# Sequence changes in a minibinder against a Chloroflexota Nudix hydrolase domain-containing protein

Target sequence: MMGQSPTTVQTVRDALQFPLPGHAARLSMAVRPRPGDRPDLPDPCPHEAAVLVLLYEREGQLVIPVTLRTQTVETHKGQLSLPGGAREPQDSDFAQTALRETCEELGIPENVLEIWGALTPLFIPPSRFCVHPYVGYASGVLALRPDPNEVAEVIEVPLQHLLDPATRQVETHVRGNQRFQVPFYRVASQKIWGATAMILGEFLALLSTAQGSGGRSA

Starting binder sequence: MSEEMRRLRRFVYRDFANAEYPDTEDLEEMFNQYIKLLLKRIEDPEVKREAERRAEEIRRLFRRVKNDEDREEAVDAIFELFEFIFGS

This is the structural model for those sequences.
């Protein structure tokens, strides 16, 4: 149903006026098992970051950029993630953190970005991070200028591609004596999984709820 | 803070915020690689000496990890050290 007509900018903006589907909606994209998973954040959060689901138009369709960081250390190999980072003293709140870090990472001016709303904060059990996700929009013709010392690649994922049920796949990862079922969104030769996929999963569920379609079984 | 230290801080936070597996070994290896880069860039010798001392304490914590609480203690100590370095 969502795949039968294009989702517009206004559709996304309107969806953010609906109640967030929350952690339950993200579980379809969670690694399983997810040891230490919890629907609420610790109080206080030990460590915090903010990320942005940024939307803009490219060649007549809405896209969401994800980034592949330059390989500074060997243990973090090629995971696609949403732009974002840690709060700094000049940030008035985590929305401002998400905006500032996105602009620095993608090399775009802050005045073209508008934060439209928040998604549900997500706990990352292995590192004890609380991630604060936001949704934003950039208007006009956007020219990205990522710093090659920080970003190896930017992938502009069409929103329509994420809404296609065939994009979601599952694979098995083996870590020591444990087996994990890993849902992911396939994007060309790459995969979006883990926290990034969970955040996108809530975002996509929100869009489905706002349009009254049951693109994902409730 | 220098441009290189700002970049390293961004990398540290994003790498750890995207950790999905409870693999103590992966967290320890990531720590070891980042602390090596950070120590090279500390200009104040007293800060560097303290960072080296805390880094050795963190390695000792990792050698003793046997449960989630031990891993959590080690991870918290990592970020206490990193923020000490970034804030100095």
């Amino acid at each position: 149903m969502m795949g039968q007509s294009p989702t517009t900018v206004q559709t996304v903006r309107d969806a953010l006026q609906f109640p967030l589907p929350g952690h339950a909606a993200r579980l379809s994209m969670a690694v399983r098992p997810r040891p230490g998973d919890r629907p609420d954040l610790p109080d206080p959060c030990p460590h915090e970051a903010a990320v942005l689901v940024l939307l803009y138009e490219r060649e007549g369709q809405l896209v969401i950029p994800v980034t592949l960081r330059t390989q500074t250390v060997e243990t973090h190999k090629g995971q696609l993630s949403l732009p974002g980072g840690a709060r700094e003293p000049q940030d008035s709140d985590f929305a401002q953190t998400a905006l500032r870090e996105t602009c620095e990472e993608l090399g775009i001016p802050e005045n073209v970005l508008e934060i439209w709303g928040a998604l549900t904060p997500l706990f990352i059990p292995p590192s004890r991070f609380c991630v604060h996700p936001y949704v934003g929009y950039a208007s006009g013709v956007l020219a990205l200028r990522p710093d090659p010392n920080e970003v190896a690649e930017v992938i502009e994922v069409p929103l329509q591609h994420l809404l296609d049920p065939a994009t979601r796949q599952v694979e098995t990862h083996v870590r020591g004596n444990q087996r994990f079922q890993v849902p992911f969104y396939r994007v060309a030769s790459q995969k979006i999984w883990g926290a990034t996929a969970m955040i996108l999963g809530e975002f996509l569920a929100l869009l489905s709820t706002a349009q009254g379609s049951g693109g994902r079984s409730a | 803070m220098s441009e290189e230290m700002r970049r390293l801080r961004r990398f540290v936070y994003r790498d750890f915020a995207n950790a999905e597996y409870p693999d103590t070994e992966d967290l320890e290896e990531m720590f070891n690689q980042y602390i090596k880069l950070l120590l090279k860039r500390i200009e104040d010798p007293e800060v560097k000496r303290e960072a080296e001392r805390r880094a050795e304490e963190i390695r000792r914590l990792f050698r003793r990890v046997k449960n989630d609480e031990d891993r959590e203690e080690a991870v918290d100590a990592i970020f206490e050290l990193f923020e000490f370095i970034f804030g100095s």

All structures and the effects of all changes are inferred by computation, not measured.

## Step 1: F11Y, R14Y and Q33I

These changes are predicted to make the binder less sticky than its parent, the best design so far, which here is the start. In binder helix 1, Y11 trades target R69 and T72 for Q71 and N149, while Y14 loses the salt bridge to target E105. In helix 2, I33 cannot hydrogen-bond to the backbone of target E74. Binder D15 also loses its salt bridge to target R69, so lost polar pairings may share the blame.

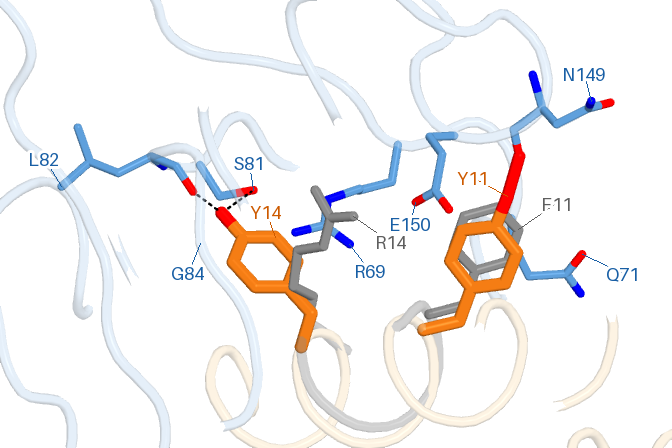
R14Y and F11Y near target R69, S81 and E150, with old side chains gray, new ones orange and target residues blue. Here and below, any dashes link polar atoms that lie close in one sampled model; the description keeps to bonds found in a majority of the models.

## Step 2: R6F and L8K

This pair is a large predicted regression from the parent. Neither R6 nor F6 holds a steady target contact, and K8 loses only a glancing one with target T72. The contacts do not explain so large an effect from these helix 1 positions.

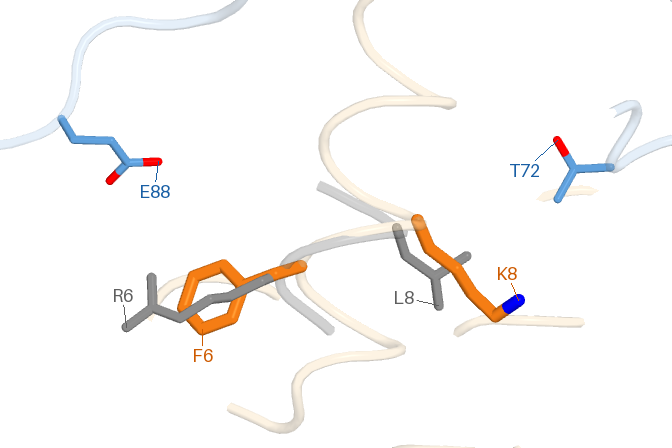
L8K and R6F with target T72 and E88.

## Step 3: D23Q and D76W

All told, this variant is expected to bind much as the parent does, and it is not kept. Binder loop residue 23 swaps a salt bridge to target R175 for a hydrogen bond to Q178. In helix 4, W76 abandons target H47 and R128 and rests against P46. Either the new contacts compensate or the two salt bridges contribute little.

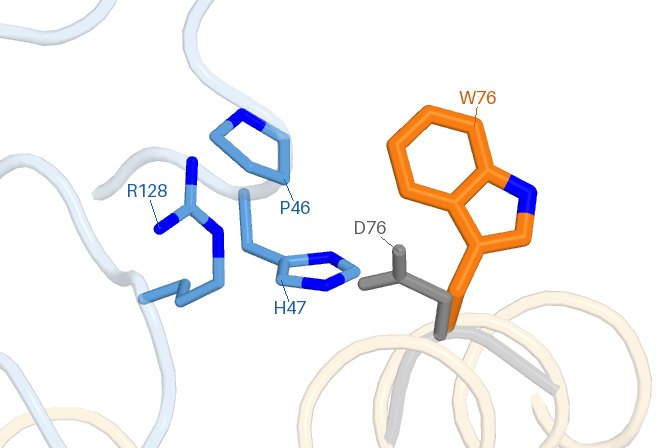
D76W with target P46, H47 and R128.

## Step 4: Y13V and E80N

These changes render the binder stickier in the model, and the variant becomes the parent. In helix 1, V13 keeps the tyrosine's contacts with target A86 and F129 and adds G85, suggesting that a compact side chain suits this loop surface. Binder R6 gains salt bridges to target E88 and E104, though it also nears the like-charged R100. Position 80 has no steady contact before or after, but its effect cannot be separated out.

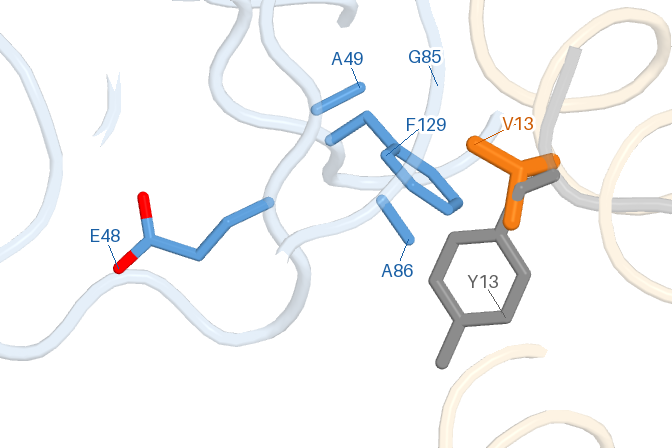
Y13V with target G85, A86 and F129.

## Step 5: F11H, E20G and E29D

Here the prediction is a regression from the parent. H11 replaces packing on target R69, T72 and E150 with hydrogen bonds to T72, N149 and E150. Glycine at binder loop position 20 gives up a salt bridge to target R34, a hydrogen bond to the A195 backbone and most packing on W193 and G194. The shorter D29 only grazes target T75. Reduced packing at all three sites is a plausible cause.

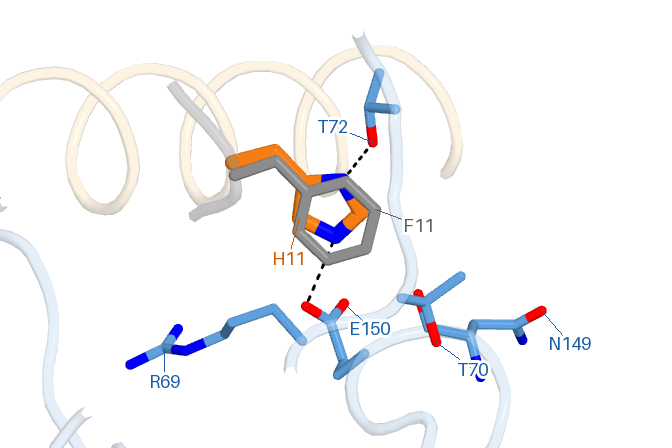
F11H with target R69, T72, N149 and E150.

## Step 6: D23T and D26E

Overall, this variant is predicted to bind about as well as the parent, which stays. Binder T23 loses the salt bridge to target R175, while E26 in helix 2 preserves its own. Together with step 3, this suggests that one acidic partner for R175 may suffice.

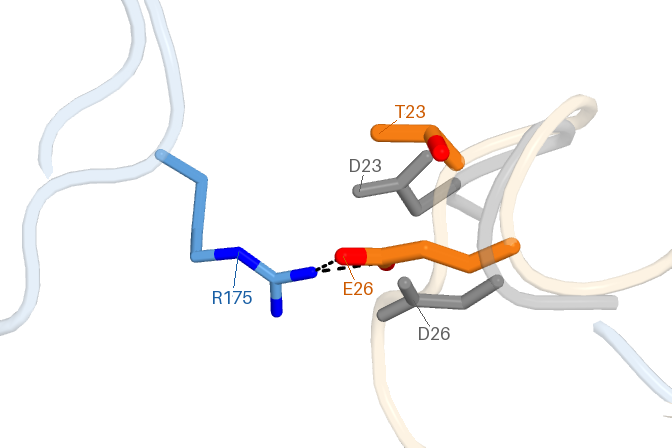
D26E and D23T with target R175.

## Step 7: N18D and V75L

The pair leaves the binder less sticky in the model. At the end of helix 1, D18 gains a salt bridge to target R69 but loses asparagine's hydrogen bond to S81. In helix 4, L75 adds target R128 to its contact with S127. Binder R6 loses both salt bridges, and burying an acid at position 18 may also carry a cost.

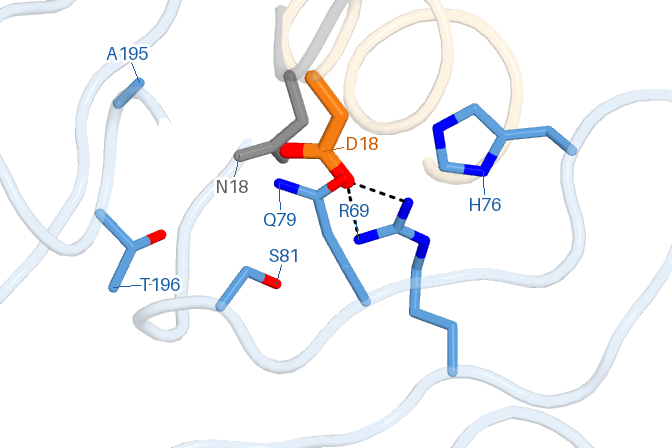
N18D with target R69, H76, Q79 and S81.

## Step 8: R10H and A19P

The computed result is a large regression from the parent. Binder R10 forms salt bridges with target E101, E104 and E150, whereas the shorter, mostly neutral H10 hydrogen-bonds to E101 and E105. P19 lies more closely against target I124, P126 and S127, but proline restricts the binder loop and removes a backbone hydrogen-bond donor. Either change could be responsible.

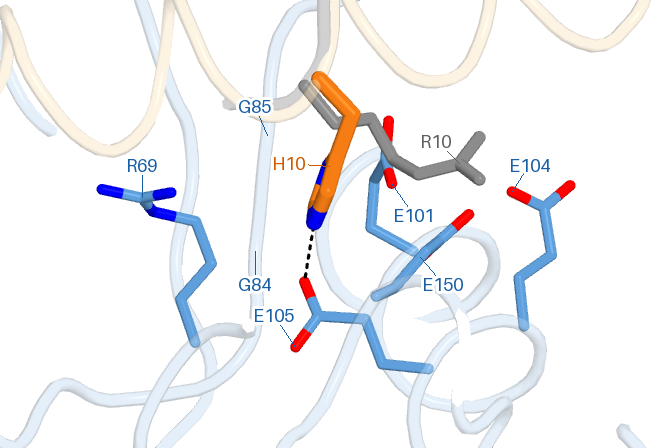
R10H with target E101, E104, E105 and E150.

## Step 9: R9W and F16M

Taken together, these changes give about the same predicted binding, and neither is kept. Binder W9 exchanges polar links to target R87 and E88 for packing on A86. M16 reproduces the phenylalanine's contacts with target S127 and F129, including the backbone hydrogen bond, so an aromatic ring seems unnecessary there.

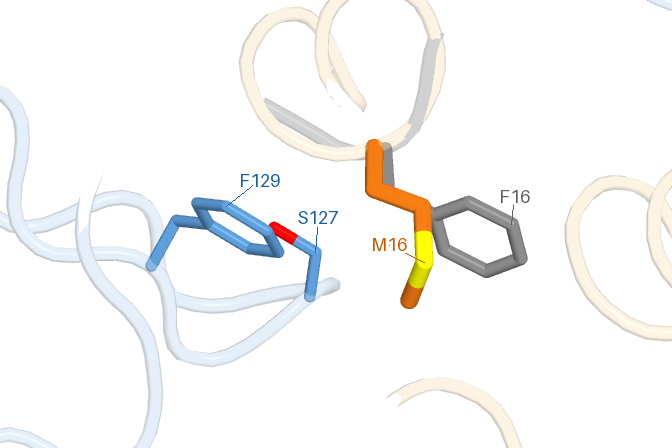
F16M with target S127 and F129.

## Step 10: E20K and Y34H

These changes are expected to make the binder less sticky. K20 still touches target W193 and G194 and hydrogen-bonds to Q79, but loses the links to R34 and the A195 backbone. In helix 2, H34 loses contact with target V73. As in step 5, the results hint that glutamate suits binder position 20, although neither step isolates it.

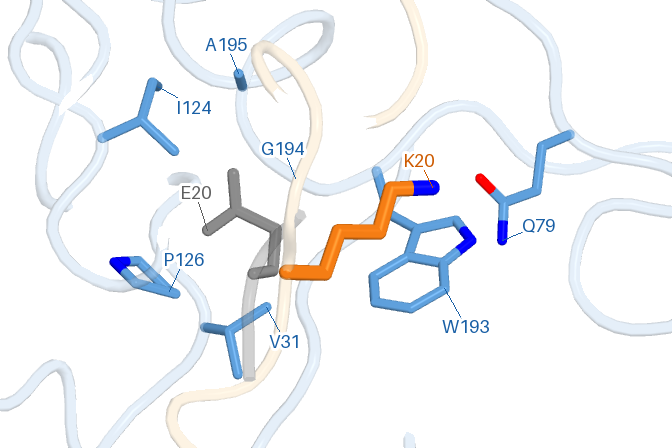
E20K with target Q79, W193, G194 and A195.

## Step 11: R7T, R9I and L27W

This set marks a large predicted regression from the parent. Binder T7 loses a salt bridge to target D147 and contacts E150 instead, while I9 loses target R87 and E88 with no replacement. In helix 2, the bulky W27 settles against target P126 and S127. Removing two positive charges beside an acidic surface may be costly, although step 9 tolerates the loss of binder R9.

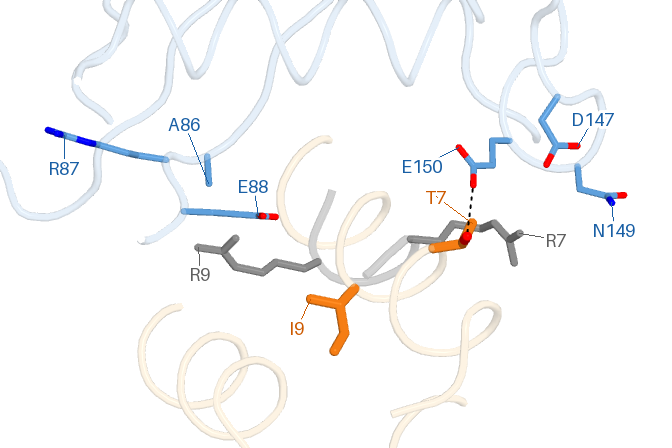
R7T and R9I with target R87, E88, D147 and E150.

## Step 12: R14H and V75M

In sum, this variant is predicted to bind more weakly. Binder H14 retains contact with target R69 and S81 but loses the hydrogen bonds to T67 and the salt bridge to E105. M75 touches target S127 just as valine does, while neighboring binder D76 loses packing on target R128. A polar ring may fit position 14 poorly, or a larger residue may disturb position 75.

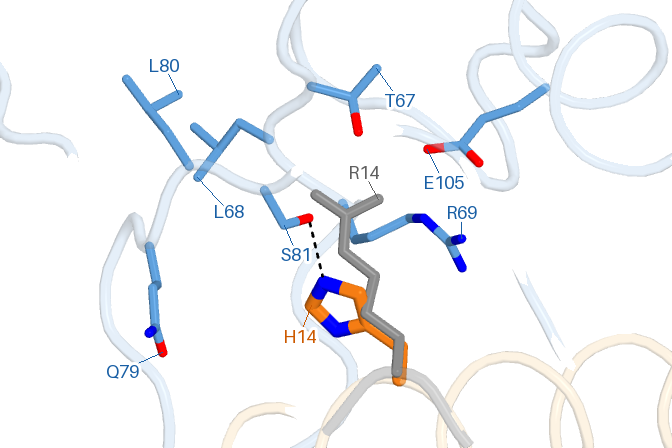
R14H with target T67, R69, S81 and E105.

## Step 13: V13T, A17I and E72N

These changes make the modelled binder stickier, and all three pass to the new parent. Alanine at binder position 17 touches only target F129, whereas isoleucine also reaches A49 and V131, plausibly filling a hydrophobic recess in the target's strands. T13 keeps target G85 and A86 but releases F129. In helix 4, N72 stays against target R128 without the salt bridge. I17 offers the clearest explanation, but it is not tested alone.

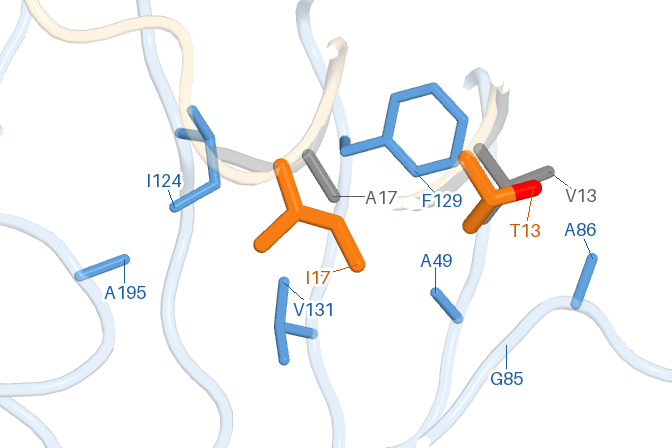
A17I and V13T with target A49, G85, A86, F129 and V131.

## Step 14: R14L and F16A

This pair is a predicted improvement on the parent and replaces it. Binder L14 gives up polar links to target T67 and E105 and packs against R69 and G84. A16 keeps the backbone hydrogen bond to target S127 and the contact with F129. The E105 salt bridge is thus dispensable here. Leucine may fit where the rings of steps 1 and 12 do not, or the gain may come from shrinking position 16.

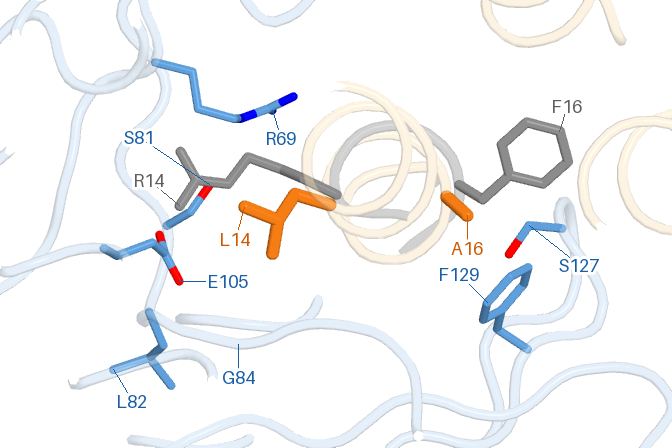
R14L and F16A with target R69, G84, E105, S127 and F129.

## Step 15: R10H and N80L

All told, predicted binding is about unchanged, and the parent stays. Binder H10 replaces three salt bridges with hydrogen bonds to target G84, E101 and E105, and escapes the like charge of R100. L80, like N80, only brushes target H47. This tolerance of R10H points toward A19P as the problem in step 8, although the parents and accompanying changes differ.

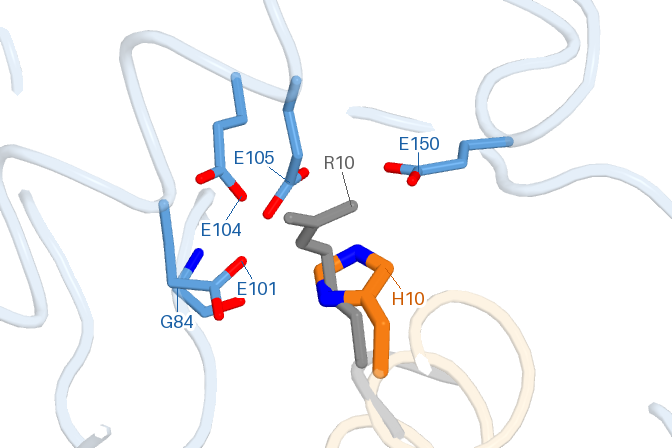
R10H with target G84, E101, E104, E105 and E150.

## The resulting design

The best design comes from step 14 and carries Y13T, R14L, F16A, A17I, E72N and E80N. It is predicted to bind far better than the start, with a confidently modelled interface.

Final binder sequence: MSEEMRRLRRFVTLDAINAEYPDTEDLEEMFNQYIKLLLKRIEDPEVKREAERRAEEIRRLFRRVKNDEDRNEAVDAIFNLFEFIFGS

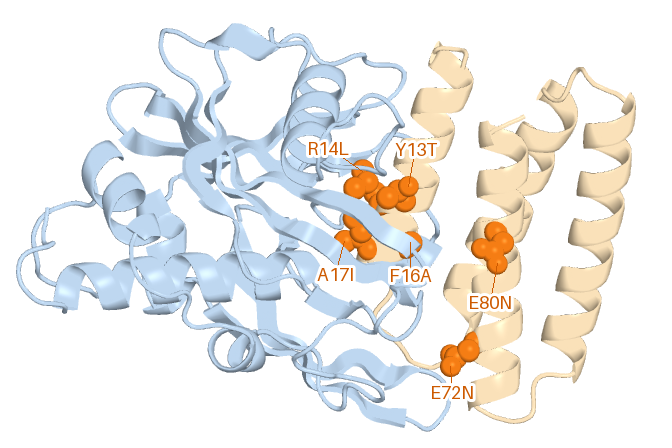
The final complex, with the target pale blue, the binder pale orange and side chains that differ from the start as orange spheres.

## What the predictions favor against this target

Binder helix 1 and the following loop carry most of the interface. The predictions favor a compact residue at binder position 13 against target G85 and A86, leucine at 14 against R69 and G84, and isoleucine at 17 against A49 and V131. Alanine suffices at 16, whose hydrogen bond to target S127 uses the backbone.

Around this core, the favored designs keep binder arginines at 6, 7, 9 and 10 facing the target's acidic residues, though 9 and 10 each tolerate a replacement. They retain binder F11 against target R69, N18 against Q79 and S81, and E20 and Y21 against W193. Binder D26 pairs with target R175, while V75 and F79 rest on target S127. Salt bridges from binder positions 23, 72 and 76 appear optional.

The predictions disfavor variants with polar rings at binder positions 11 or 14, aspartate at 18, proline at 19, glycine or lysine at 20, or larger residues at 75. The R6F/L8K and R7T/R9I/L27W combinations fare especially poorly. Because changes always come in groups, each single-position preference remains an inference.